Minibinder design against WtpC

The target was WtpC from Methanomicrobia, the ATP-binding protein of a molybdate/tungstate importer. The site centered on a loop running from Phe83 to Leu91, with neighboring helices around it. All structures and binding effects described here were computed, not measured.

Target sequence: MIEAVGVTAMRGGAEILRGVSLRADRGEVLAVIGPTGAGKTTLLRILDLLDPPDGGRVLFDGVDVTEDEGARSAARRRMAMVFQKPTIFNLSVEKNVAYGLSMRGITGAAARDRVRGALRDVGLAGYEDRRPSSLSGGEGQRVALARALVTEPELLLLDEATANLDPRTAEKIEELIEGAVLRKIAVVMATHDLDQARRLADRVAVLMGGSLVALGSPQEIFEAPGSEEVARFVRRRSGW

Starting binder, 71 residues: MEKTFRLTKEQALKFLKDYFLNNQGLELTDKIFEEMQIPDNPDEADDESPIQETDDYKIYKDGDDYILILK

The predicted pose of the binder on its target:
Amino acid sequence: MIEAVGVTAMRGGAEILRGVSLRADRGEVLAVIGPTGAGKTTLLRILDLLDPPDGGRVLFDGVDVTEDEGARSAARRRMAMVFQKPTIFNLSVEKNVAYGLSMRGITGAAARDRVRGALRDVGLAGYEDRRPSSLSGGEGQRVALARALVTEPELLLLDEATANLDPRTAEKIEELIEGAVLRKIAVVMATHDLDQARRLADRVAVLMGGSLVALGSPQEIFEAPGSEEVARFVRRRSGW
Amino acid sequence: MEKTFRLTKEQALKFLKDYFLNNQGLELTDKIFEEMQIPDNPDEADDESPIQETDDYKIYKDGDDYILILK
Repeated sequence: MIEAVGVTAMRGGAEILRGVSLRADRGEVLAVIGPTGAGKTTLLRILDLLDPPDGGRVLFDGVDVTEDEGARSAARRRMAMVFQKPTIFNLSVEKNVAYGLSMRGITGAAARDRVRGALRDVGLAGYEDRRPSSLSGGEGQRVALARALVTEPELLLLDEATANLDPRTAEKIEELIEGAVLRKIAVVMATHDLDQARRLADRVAVLMGGSLVALGSPQEIFEAPGSEEVARFVRRRSGW
Repeated sequence: MEKTFRLTKEQALKFLKDYFLNNQGLELTDKIFEEMQIPDNPDEADDESPIQETDDYKIYKDGDDYILILK
């Protein structure tokens, strides 16, 4: 669904990504893990087509969208991203969640029904008339997730999307991610929580110093790491 | 230290469009911008009510102009 081929990225004269190649397929969770400063957010912004890479290519649904702004704009409409600290328009919750539907010409009762379902799915049933000022940080994050999912994206990118949530709420969101995968949505998720990656991922990408140093199943990465570098990272952070 | 700018409507719209696209991957349309300026509660409609506020900035309408405060 989404593929990076030899992607490089420069920031402030420093090479943040050093030729990263990876892909995430429909119905798959790809977790991106690694130490702080490894380039995880930079990579996700490139995969979400917000930032162009400095070198390499990005393919969306098999089409090279690296340098074609029209193709990038069209592809972004088939994907959604949720950031660690999402911003909600200063509008009602209902208008926020319906945002992508109205841009796709879905209005009236059909839009209302989908918004209601999306809010129920994130545990905010009945919040349609609430305003951003009346929401907790965790509630705002769930509104952003409902807004992302209501358009039924083909690709969902999550950048530490549960980091600010209490454990019970994070668990609900993880169940929602699992449901999205069953509906064949491709999911790429950057997380510092190794247990979360172990629970949700079909494949785990380990990013260190801007390079992809390992890619494999959770078992391969966490239980049988193929390099000393990965083994030290996993054992130091997880207590395994 | 906060920085304050007085913007025209066109400048304010451009700022918000750029912010939402670059930071959230969202397209802020002219329609959404106009809706954000309509107070939901007339009792809350004062000159301190922001059109939009985030950890990074606050923007509100002041007459025909817009005040942007960068945090």

The binder met the site with its first two helices, two loops and its second strand. Each round altered the template, meaning the best design so far, and was compared with it.

Round 1 put glutamate in place of Ile51, which was predicted to weaken binding greatly. In the binder's second strand, Ile51 had hydrogen-bonded through its backbone to target Asn90. The variant had no reliable pose. Glutamate has the same backbone, so its charged side chain may have unsettled the strand.

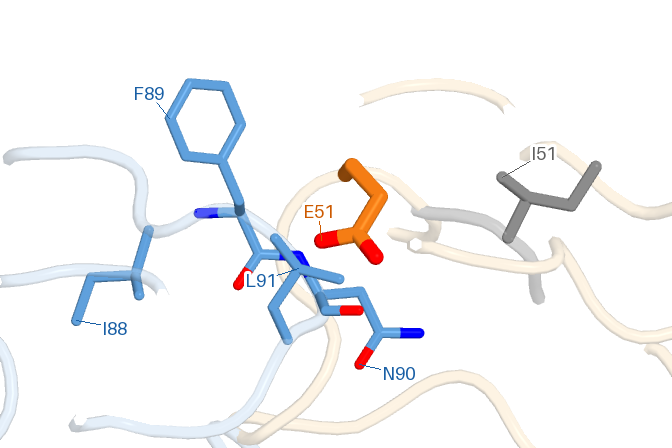
Glutamate in place of Ile51, laid onto the template's pose near target Ile88 to Leu91, with the old side chain gray, the new one orange and target residues blue. Each close-up shows one of several predicted models, with close polar atoms joined by dashes; the text follows the consensus of the predictions, so the two can differ.

Round 2, isoleucine in place of Thr54, was disfavored by the calculation. Thr54, on the same strand, had rested against target Thr87, and the variant could not be placed with confidence. A small polar side chain may suit that spot better.

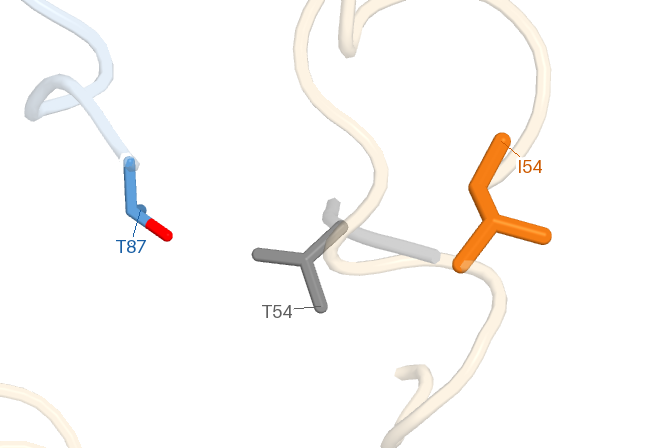
Isoleucine in place of Thr54, beside target Thr87.

With tyrosine in place of Leu28, round 3 was predicted to weaken binding. Both side chains reached target Phe89 from the loop after the first helix. Binder Glu27 gained a salt bridge to target Arg77, and binder Met36 gained contact with target Asn90, so the contacts did not explain the decline.

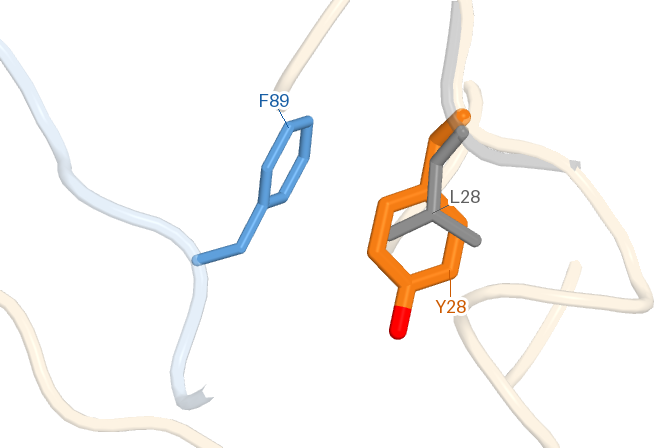
Tyrosine in place of Leu28, beside target Phe89.

Round 4 combined glycine in place of Asn23, isoleucine in place of Gln24, methionine in place of Leu26 and glutamate in place of Ile32. The calculation strongly disfavored it, and its pose was uncertain. Gln24, in the first helix, had hydrogen-bonded to the backbone of target Thr87, which an isoleucine side chain cannot do. Leu26 in the loop and Ile32 in the second helix had covered target Phe89 and Tyr99, an unlikely home for a charge. No single change could be blamed.

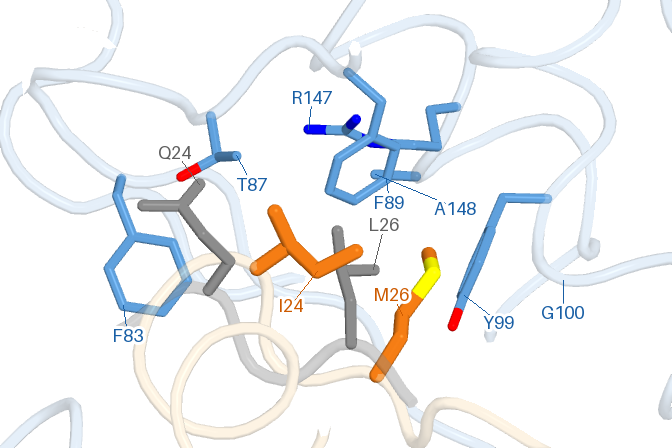
Isoleucine in place of Gln24 and methionine in place of Leu26, near target Phe83, Thr87, Phe89 and Tyr99.

Round 5 used phenylalanine in place of Asn23, valine in place of both Glu27 and Asp40, and tryptophan in place of Asp55. Binding was predicted to weaken sharply, and no dependable pose emerged. The binder's loop aspartates 40 and 55 had formed salt bridges with target Arg131 and Lys85, respectively. Losing those charges may have contributed.

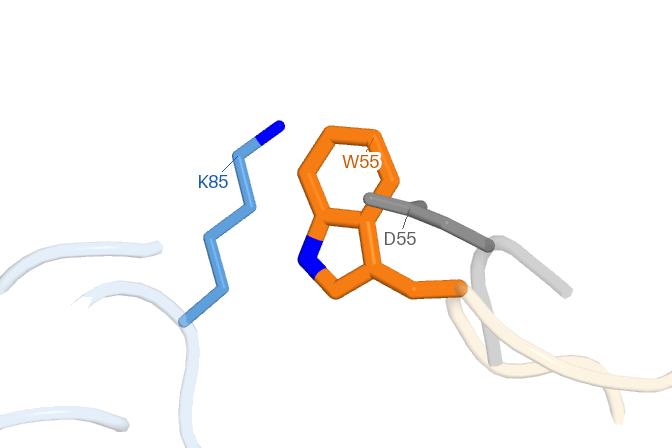
Tryptophan in place of Asp55, laid onto the template's pose beside target Lys85.

In round 6, isoleucine in place of Asn23, histidine in place of Gln24, methionine in place of Glu35 and asparagine in place of Ile51 were heavily disfavored by the calculation. The binder's placement was unresolved. Asn23 and Glu35 had only grazed the target, making the hydrogen-bonding positions 24 and 51 likelier suspects.

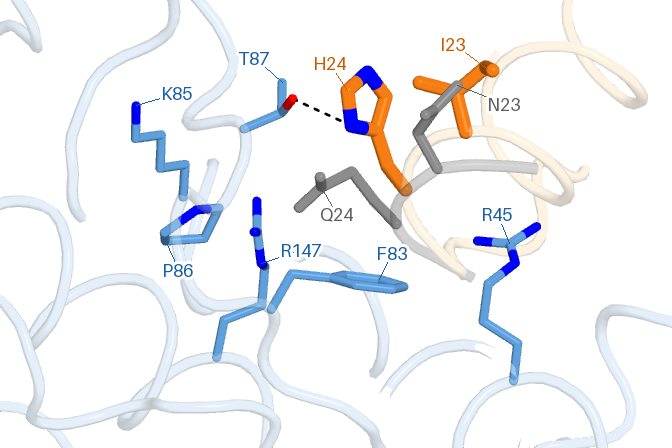
Histidine in place of Gln24 and isoleucine in place of Asn23, near target Arg45, Phe83 and Thr87.

Round 7 tested glutamine in place of Leu26, and was predicted to weaken binding greatly. Leucine had lain against target Phe89 and Tyr99, whereas the variant found no convincing pose. A polar amide probably covered these aromatic rings poorly.

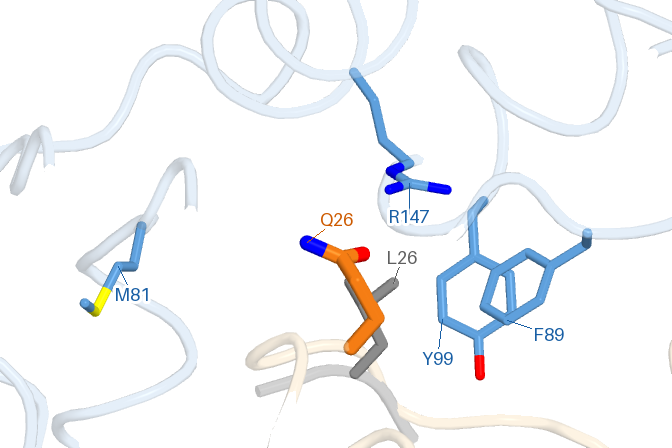
Glutamine in place of Leu26, near target Phe89, Tyr99 and Arg147.

The calculation disfavored round 8, alanine in place of Ile51. With the pose uncertain, the backbone bond to target Asn90 could not be confirmed. Alanine adds no charge, which suggested that isoleucine's hydrophobic bulk itself mattered.

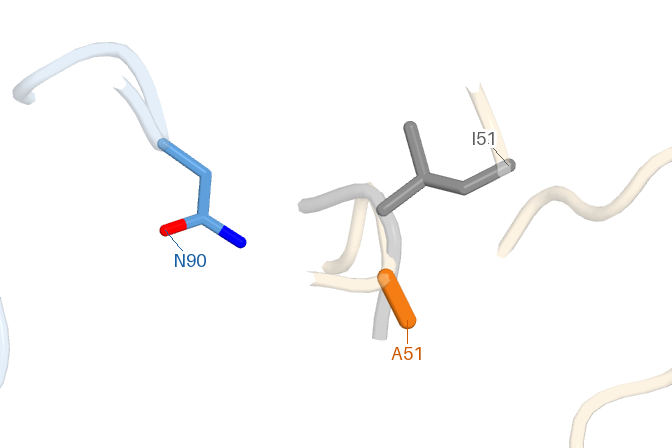
Alanine in place of Ile51, beside target Asn90.

Round 9, tryptophan in place of Leu21, was predicted to strengthen binding. From the first helix, leucine had only brushed target Leu50. Tryptophan settled against both Leu50 and Arg76 of the target, although binder Gln24 lost contact with target Phe83. The broad indole ring probably filled space beyond leucine's reach, and such rings pair well with arginine. This design became the template.

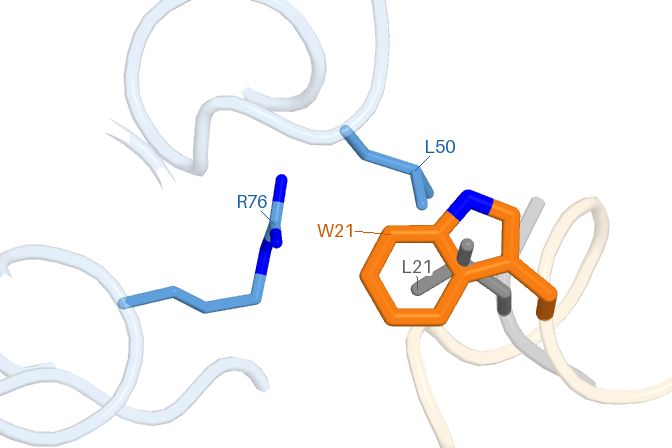
Tryptophan in place of Leu21, with target Leu50 and Arg76.

Threonine in place of Ile51, in round 10, was disfavored by the calculation. The backbone bond to target Asn90 gave way to a faint contact. Binder Tyr19 also lost its hydrogen bond to target Thr87, and binder Met36 and Asp40 stopped packing against target Phe89 and Arg131, respectively. Threonine is branched like isoleucine, so branching alone seemed insufficient to hold the strand.

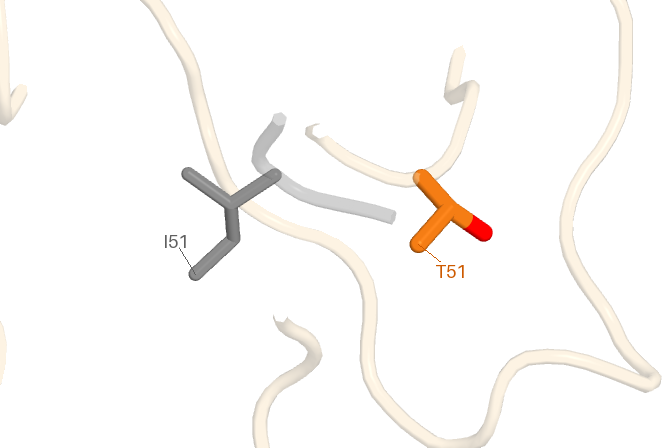
Threonine in place of Ile51, with the old binder laid onto the new pose and no target residue close enough to draw.

Round 11 put threonine in place of Gln37 and left predicted binding about the same. Neither side chain at this second-helix position touched the target consistently. The template kept glutamine.

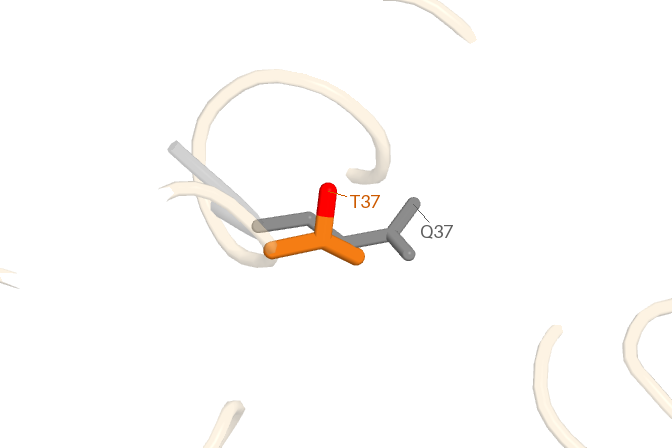
Threonine in place of Gln37, with no target residue close enough to draw.

Round 12 joined leucine in place of Trp21, phenylalanine in place of Gln24, asparagine in place of Met36 and glycine in place of Pro50. A large weakening of binding was predicted, with no trustworthy pose. The set removed the indole, Gln24's hydrogen-bonding amide and the methionine that had lain on target Phe89 and Leu91. Glycine may also have loosened the loop whose backbone bonded to target Asn90.

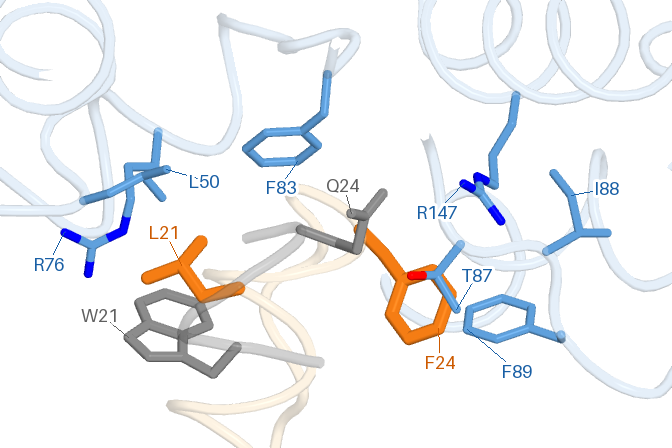
Phenylalanine in place of Gln24 and leucine in place of Trp21, near target Leu50, Arg76, Phe83 and Thr87.

For round 13, valine in place of Ile32 was predicted to weaken binding. Valine still met target Phe89 and Tyr99, but binder Leu26 traded target Tyr99 for Arg147. The shorter side chain may have filled this hydrophobic cluster less snugly.

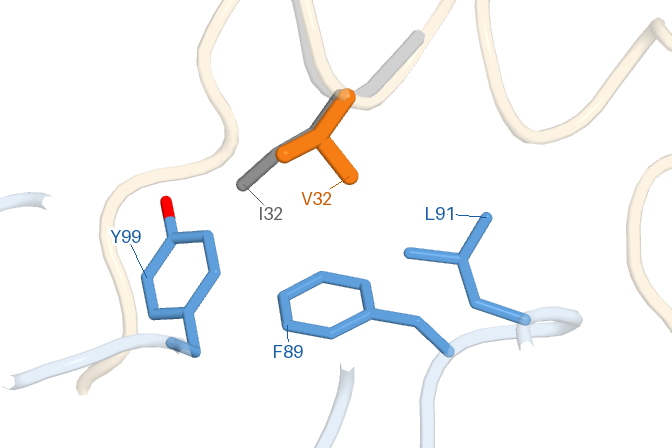
Valine in place of Ile32, with target Phe89, Leu91 and Tyr99.

Round 14 brought glutamate in place of Tyr19, tryptophan in place of Gln24, valine in place of Glu35 and proline in place of Asp40. It was strongly disfavored by the calculation, and the binder had no clear placement. Tyr19 and Gln24 in the first helix had both hydrogen-bonded to target Thr87, and Asp40 had paired with target Arg131. Any of these disruptions could have mattered.

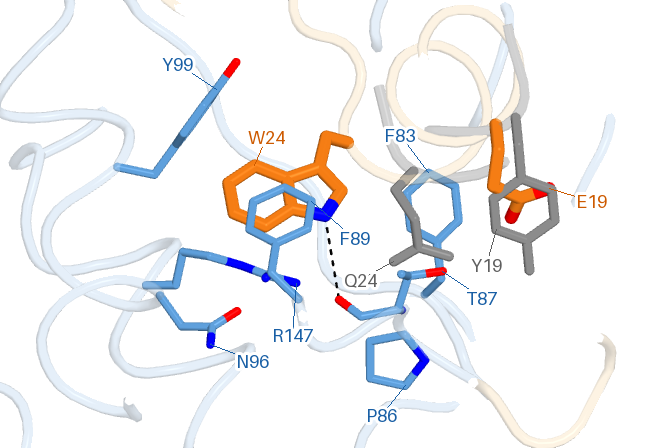
Tryptophan in place of Gln24 and glutamate in place of Tyr19, near target Phe83, Pro86, Thr87 and Phe89.

Round 15 had leucine in place of Trp21, glycine in place of Ser49, alanine in place of Pro50 and asparagine in place of Gln52. Binding was predicted to weaken markedly, and the pose was doubtful. From the second strand, Gln52 had hydrogen-bonded to the backbone of target Ile88 and Asn90. The shorter asparagine may have fallen short, though the lost indole and a more flexible loop were also possible causes.

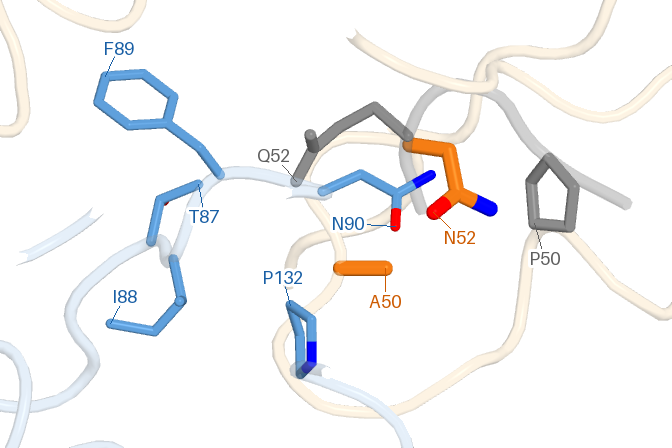
Asparagine in place of Gln52 and alanine in place of Pro50, near target Thr87 to Asn90.

Round 16 combined methionine in place of Ile32, threonine in place of Gln37, lysine in place of Ile38 and phenylalanine in place of Tyr57. The calculation favored it, and all four changes entered the template. Met32 kept target Phe89 and Tyr99 and also reached Leu91, while the other three had no lasting target contact before or after. Binder Glu35 gained a salt bridge to target Lys95, and binder Gln24 regained target Phe83. Binder Tyr19 lost its hydrogen bond to target Thr87, and binder Met36 left target Phe89. Methionine's longer reach was a plausible cause of the gain, but it was never tested alone.

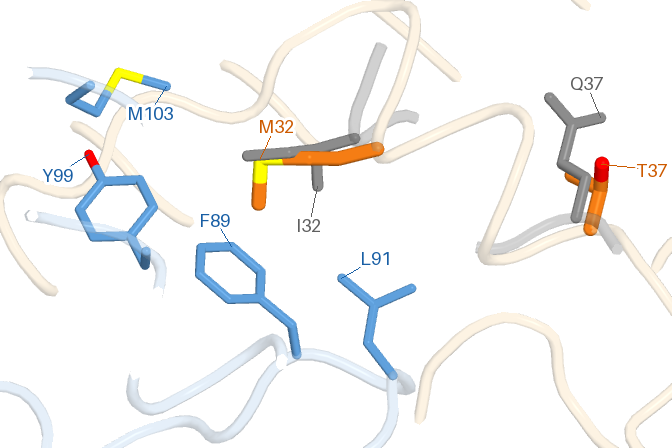
Methionine in place of Ile32 and threonine in place of Gln37, with target Phe89, Leu91, Tyr99 and Met103.

The round 16 design was the best overall, carrying Trp21, Met32, Thr37, Lys38 and Phe57. It was predicted to bind far more strongly than the starting binder, and its interface was modelled with confidence.

Final binder: MEKTFRLTKEQALKFLKDYFWNNQGLELTDKMFEEMTKPDNPDEADDESPIQETDDFKIYKDGDDYILILK

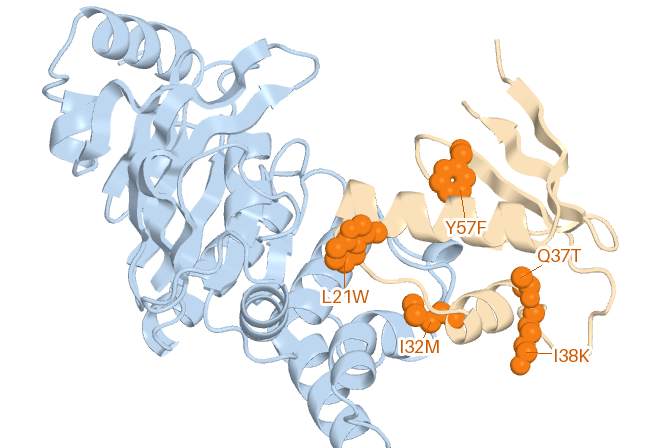
The whole final complex, with the target pale blue, the binder pale orange and side chains that differ from the start as orange spheres.

Overall, the predictions favored hydrophobic cover for target Phe89, Leu91 and Tyr99, supplied by binder Phe20, Leu26, Leu28, Met32 and Met36, and a large aromatic at binder position 21 against target Leu50 and Arg76. The favored designs kept glutamines at binder positions 24 and 52 to hydrogen-bond with the target loop's backbone, and Pro50 and Ile51 to present binder backbone to target Asn90. Binder Glu35 and Asp40 supplied acidic partners for target Lys95 and Arg131, although these positions, like the two glutamines, were altered only in groups. The calculation argued against a polar residue at binder position 26, tyrosine at 28, a shorter side chain at 32, a small or polar one at 51, and isoleucine at 54.